User: My target is a DUF3090 family protein from a Chloroflexota bacterium: MPDDRAYARHDLGVCAFVEPESVGPPGRRFFRLRASGEHGSALLWLEKEELHELATTIKRLLRTAVRVTGEPVAAASADTRADHDQKVFALSLGHDRSTGRYMLLAQCSDEEDDAIALWIEHDTLDWLADRAFEVCDAGRPRCAFCGAAAPADETHSCPRAN

The starting design is an 81-residue minibinder: MKELKKQFKAIMNQIKYFAKNPGFEVFVDINKKAQIKIAEKFIEEEPDEKELRKVAKIVIKGYKKDSAKLARKAYKLYKKQ

This is the structural model for those sequences.
Amino acid sequence: MPDDRAYARHDLGVCAFVEPESVGPPGRRFFRLRASGEHGSALLWLEKEELHELATTIKRLLRTAVRVTGEPVAAASADTRADHDQKVFALSLGHDRSTGRYMLLAQCSDEEDDAIALWIEHDTLDWLADRAFEVCDAGRPRCAFCGAAAPADETHSCPRAN
Amino acid sequence: MKELKKQFKAIMNQIKYFAKNPGFEVFVDINKKAQIKIAEKFIEEEPDEKELRKVAKIVIKGYKKDSAKLARKAYKLYKKQ
């Protein structure tokens, strides 16, 4: 049966995991998603702000979604190397009502078809959001006056300091 | 000018993946604030692109509503260009 849907250049299929990570020393951290799916694996490098927005978006979408349990997914090899290692140019998320699955699409450049698709089930996506918040909050300095974590790229202006 | 048209084309390339799948009801761009600014600037700076400006207006509406249906509408119009 032909499928007229557009496909990304690389479709990993349903992912066994999608794990956000922070890499590097404090003050010089890089952020990525490490994913392993039916058809391959990927490292997708993105900005902290994008990872945080992804987590927020996931939680918003999952508040209204009906949980759908999918068939078991064979895990890819636990190899530390990935089939794809790409900086994310644009990131989007869709919910496919017919399967109950989500598609995370990472465009890796502005060129046509230079994209990697990750199909993610509800519980995996929920875990991704929780881990992304944890990873984004790790290593942030806290204000000595109010205890709030400072934004990574801004000087905190604390109302209690004066 | 060529950079702005290239940026708008990149938006449409992304939208294609969601627009051609009728099963998608929701479409969220994680970078949508920046994408909306690109589309708005395209509308402002390309007055002669009558049909593509219509596409850009639908794209902006789609981003604001997280709507795959509006993404499909925008993509269908875009393809006619």

How does it sit on the target?

Advisor: The complexes described here are computer models, and every binding outcome is a prediction drawn from them, not a measurement. The binder lays a strand alongside a target strand, with backbone hydrogen bonds from its E25, V26, V28 and I30 to target H95, L93 and L91. Its first helix covers the target's sheet, placing binder F18 against target M103 and L105, and passes the target's acidic D110–E112 loop. Binder V28 and I30 also lean against a target helix.

User: Taking that as the parent sequence, what do N13M, Q14D, K20R and E25M do together?

Advisor: This variant scores far below the parent sequence. In the binder's first helix, M13 still touches target E112, D14 keeps a hydrogen bond to target S92 but loses Q107, and R20 trades packing against target R5 and A6 for a bond to the R5 backbone. On the binder's strand, M25 gives up the salt bridge to target R97. No single substitution can be blamed.

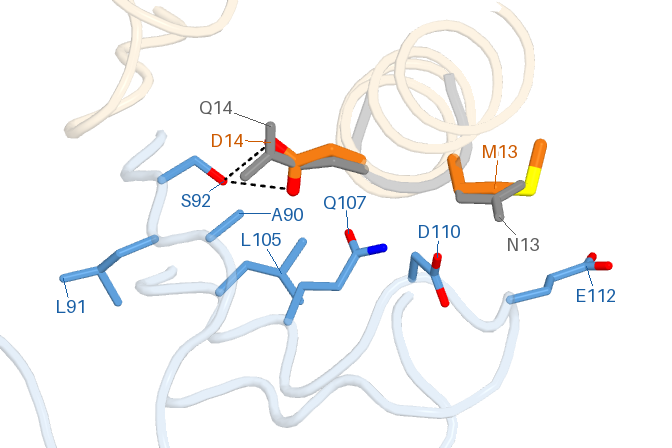
Binder Q14D and N13M near target S92, Q107 and E112, with old side chains gray, new ones orange and target residues blue. Dashes in these pictures mark polar contacts in a single prediction; the discussion ignores those that don't recur across predictions.

User: What about M1S?

Advisor: It scores about level with the parent sequence and is not kept. Neither methionine nor serine makes lasting contact with the target from this end of the binder.

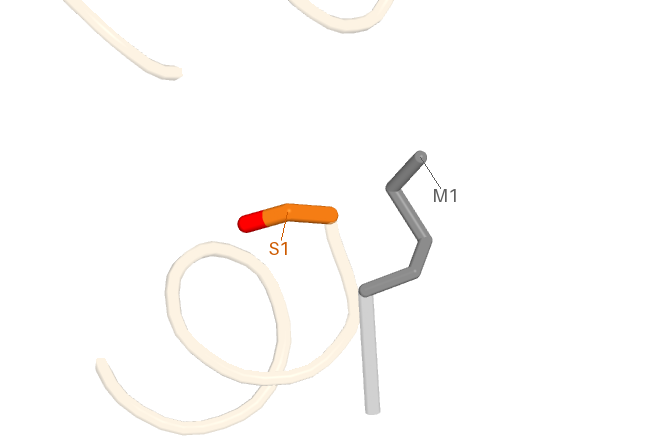
Binder M1S, with no target residue close enough to draw.

User: How does D29L fare?

Advisor: It is expected to hurt. Binder D29, on the strand, only grazes target L91 and S92. Leucine rests against S92, while binder N31 loses its hydrogen bond to target E50. A greasy side chain may be a poor partner for that polar serine.

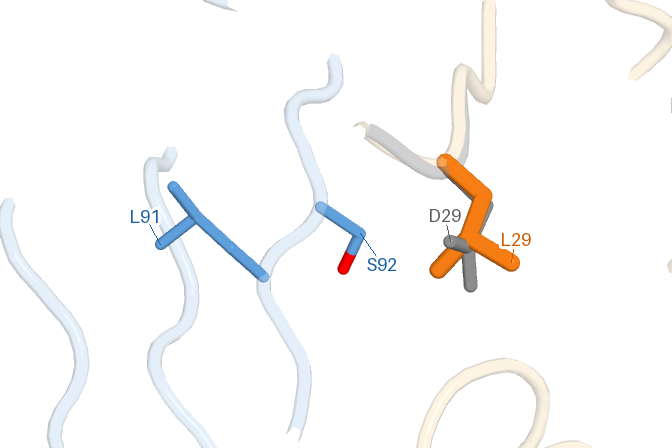
Binder D29L beside target L91 and S92.

User: And K6F, K20E, F24Y and N31Q together?

Advisor: They are expected to hurt badly. Binder F6 loses the lysine's salt bridge to target D110, and binder K16 loses its own to target D113. Binder E20 stays by target R5 and A6, while in the binder's loops Y24 keeps the same neighbors and Q31 keeps its hydrogen bonds. Removing positive charge near an acidic surface could be costly, but these effects are not separated.

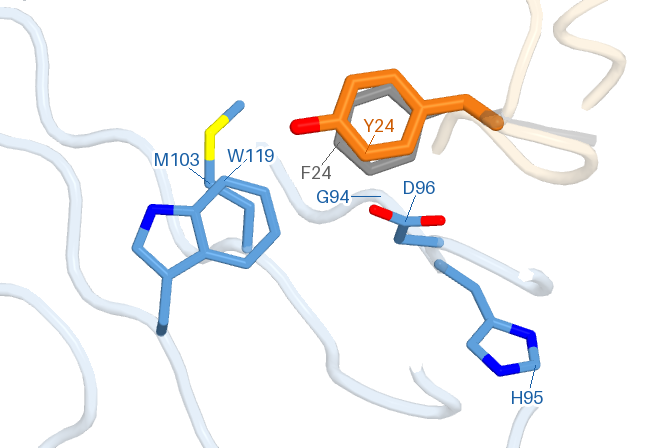
Binder F24Y among target G94, H95, D96, M103 and W119.

User: What does N31Y do alone?

Advisor: The prediction hardly moves, so N31 stays. In this binder loop, asparagine hydrogen-bonds to target E50 and the L91 backbone. Tyrosine instead lies against target E50 and V88 through L91, and that packing plausibly offsets the lost bonds.

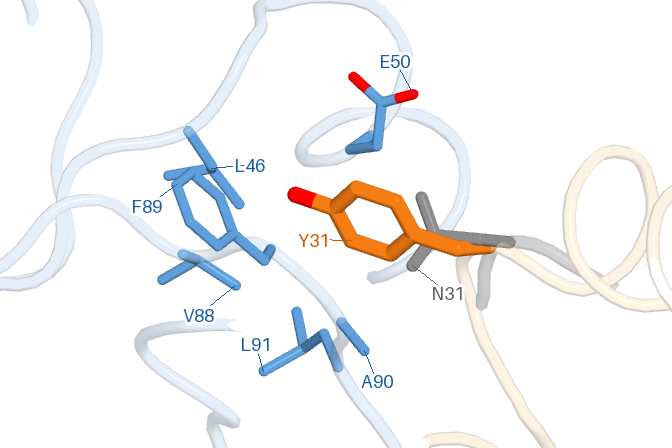
Binder N31Y with target E50, V88, F89, A90 and L91.

User: What happens with F18Q?

Advisor: The variant scores far below the parent sequence. From the first helix, binder F18 covers target S92, L93, G94, M103 and L105, a patch that glutamine merely brushes. Glycine's lack of a side chain probably leaves a hollow in the sheet, suited to a flat, nonpolar ring.

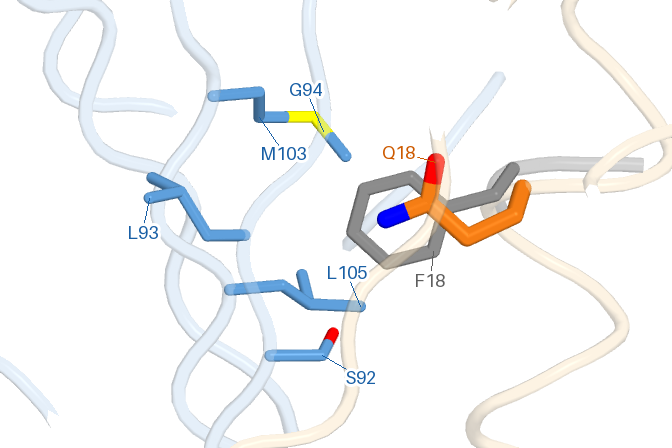
Binder F18Q over target S92, L93, G94, M103 and L105.

User: How about combining Q14Y, F18S, V26Y and I30Y?

Advisor: That set is expected to hurt greatly. The binder cannot be placed reliably, so its new contacts are unknown. The original residues touch the target's sheet and helix and share in the strand pairing. Losing the binder's F18 ring may contribute, judging by F18Q.

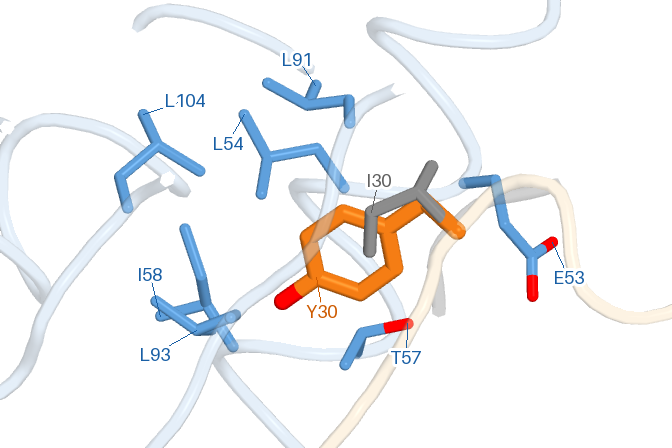
Binder I30Y, laid onto the earlier design's pose, near target E53, L54, T57 and L91.

User: What does Q14T change?

Advisor: It scores much like the parent sequence and is not adopted. Binder Q14 hydrogen-bonds to target S92 and Q107, which the shorter threonine scarcely reaches. Binder D29 picks up a bond to target S92, perhaps compensating.

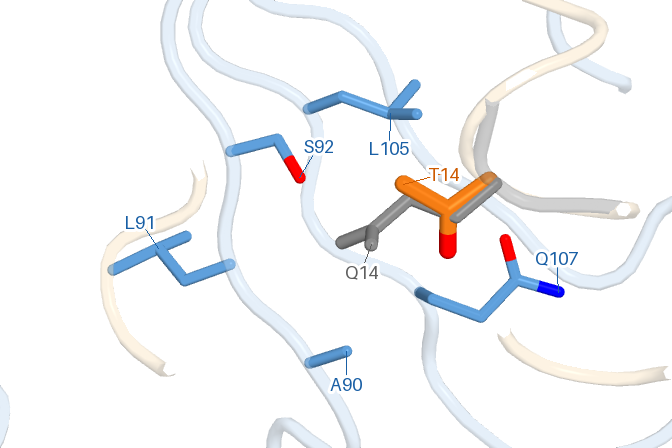
Binder Q14T near target S92, L105 and Q107.

User: And K6Y?

Advisor: It is expected neither to help nor to hurt, and K6 remains. Tyrosine still leans on target D110 from the binder's first helix but forms no salt bridge, suggesting that this charge pair is dispensable when packing persists.

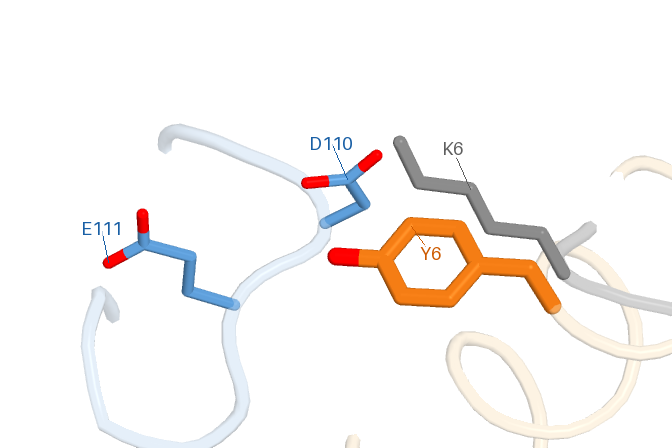
Binder K6Y beside target D110 and E111.

User: How does N13F fare?

Advisor: It scores above the parent sequence and is carried forward. On the first helix, binder N13 touches only target E112, whereas phenylalanine spans D110, E111 and E112. Even acidic residues have nonpolar carbons, and the broad ring probably benefits from covering them. The gain comes despite binder Y17 and K20 losing touch with target A6.

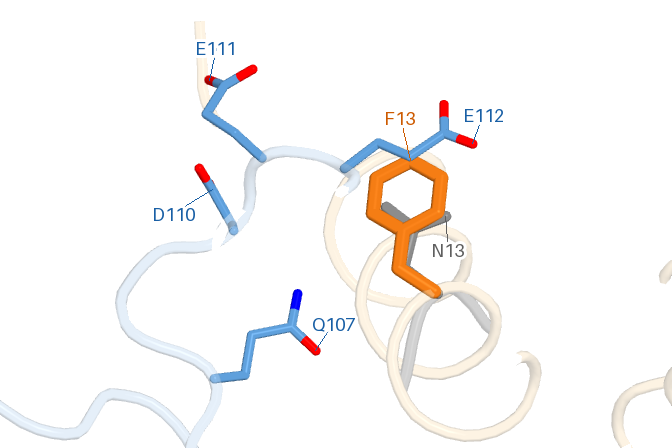
Binder N13F with target Q107, D110, E111 and E112.

User: On that parent sequence, what do F18Y, F27Y, I30H and N31L do?

Advisor: Together they score far below it, and no trustworthy placement emerges. In the parent sequence, binder F18 and I30 occupy largely nonpolar patches, and binder F27 touches target S92. Polar groups may be unwelcome in those patches, but there are no new contacts to check this against.

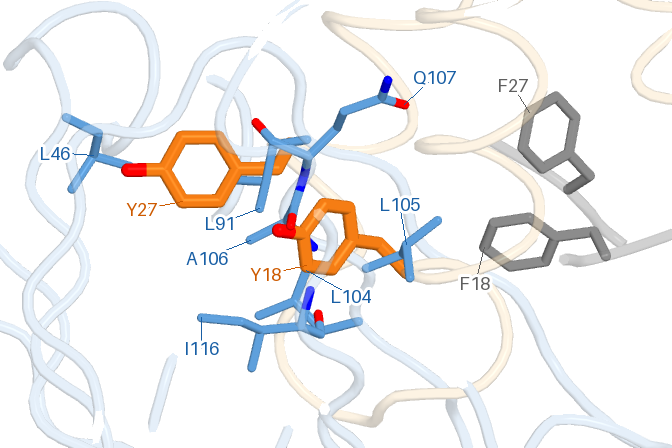
Binder F18Y and F27Y, laid onto the earlier design's pose, with target L91, L105 and Q107.

User: What about E25D?

Advisor: This substitution is expected to help, and it joins N13F in the parent sequence. The binder's strand keeps its backbone bond to target H95 and its packing against R97, and aspartate adds another hydrogen bond to H95. The shorter side chain seems to hold the same charge at a better distance from the histidine.

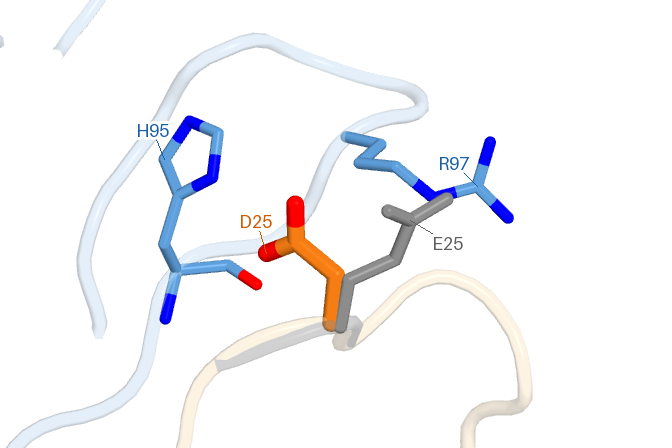
Binder E25D beside target H95 and R97.

User: What comes of Y17A, V26T, D66E and L70H together?

Advisor: The variant scores above the parent sequence and replaces it. In the binder's first helix, A17 gives up the tyrosine's contacts with target L105, D113 and A115. On the strand, binder T26 keeps the backbone bond to target H95 but sheds packing against H95 and L61. Binder E66 preserves a loop's salt bridge to target R60, and H70, in the binder's fourth helix, has no lasting target contact.

Elsewhere, binder Q14 gains a hydrogen bond to target Q107, and binder K20 returns to target A6. With so much packing lost, the contacts do not clearly explain the gain, and no one substitution earns the credit.

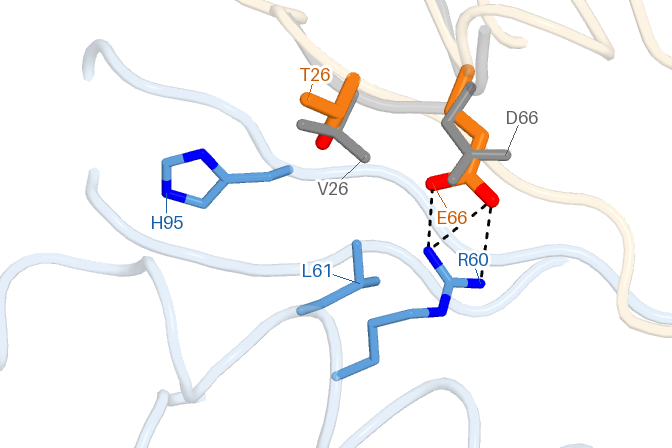
Binder V26T and D66E with target R60, L61 and H95.

User: What does I30Y do by itself?

Advisor: It is expected to hurt severely. Just past the strand, binder I30 nestles among target E50, E53, L54 and L91 and pairs with the L91 backbone. Tyrosine touches only E53 and L91 and loses that backbone bond, probably because it is too large for the gap between helix and strand.

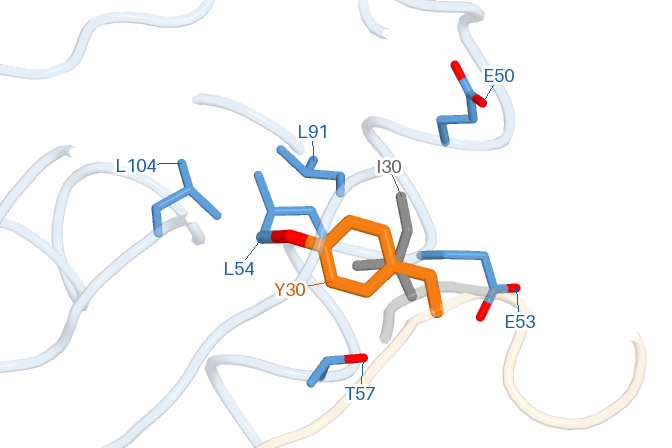
Binder I30Y among target E50, E53, L54, T57 and L91.

User: And D29F?

Advisor: This one scores below the parent sequence. Like aspartate, phenylalanine only skims target L91 and S92, so direct contacts explain little. Elsewhere, binder Q14 shifts its contacts with target S92, and binder N21 loses a bond to target D96. As with D29L, a hydrophobic residue here may unsettle other interactions.

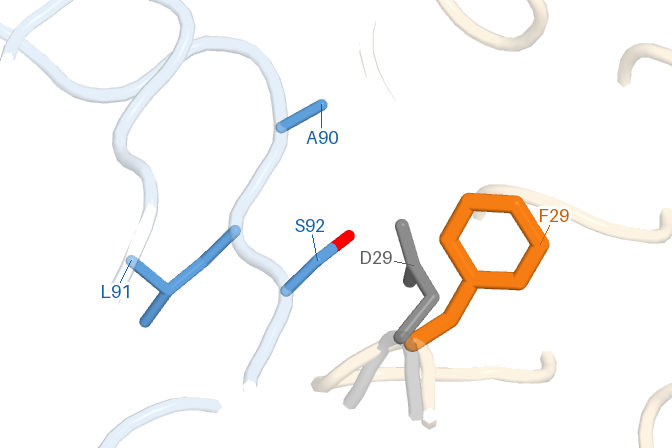
Binder D29F near target A90, L91 and S92.

User: Which design comes out best overall?

Advisor: The one carrying N13F, Y17A, E25D, V26T, D66E and L70H, which scores far above the start and has a confidently predicted interface: MKELKKQFKAIMFQIKAFAKNPGFDTFVDINKKAQIKIAEKFIEEEPDEKELRKVAKIVIKGYKKESAKHARKAYKLYKKQ

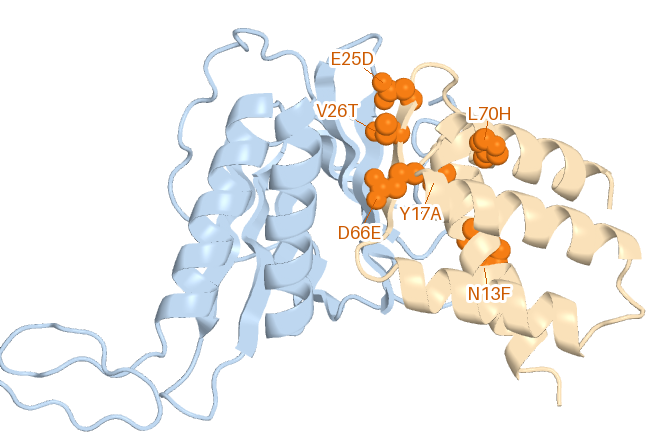
The whole final complex, with the target pale blue, the binder pale orange and side chains that differ from the start as orange spheres.

User: What does this target want from a binder?

Advisor: The predictions favor a binder strand paired with the backbone of target L91, L93 and H95, flanked by well-fitted nonpolar side chains: binder F18 on the sheet and I30 against the helix. Binder F24 and V28 also pack there, though neither is varied alone. The predictions further favor phenylalanine at binder position 13, across the target's acidic loop, and a short acidic side chain at 25, beside target H95.

Binder positions 6, 14 and 31 each tolerate at least one alternative, and the tyrosine at 17 can go, at least alongside its companion substitutions. The models argue against a polar residue at binder position 18, a bulky ring at 30 and hydrophobic replacements for D29.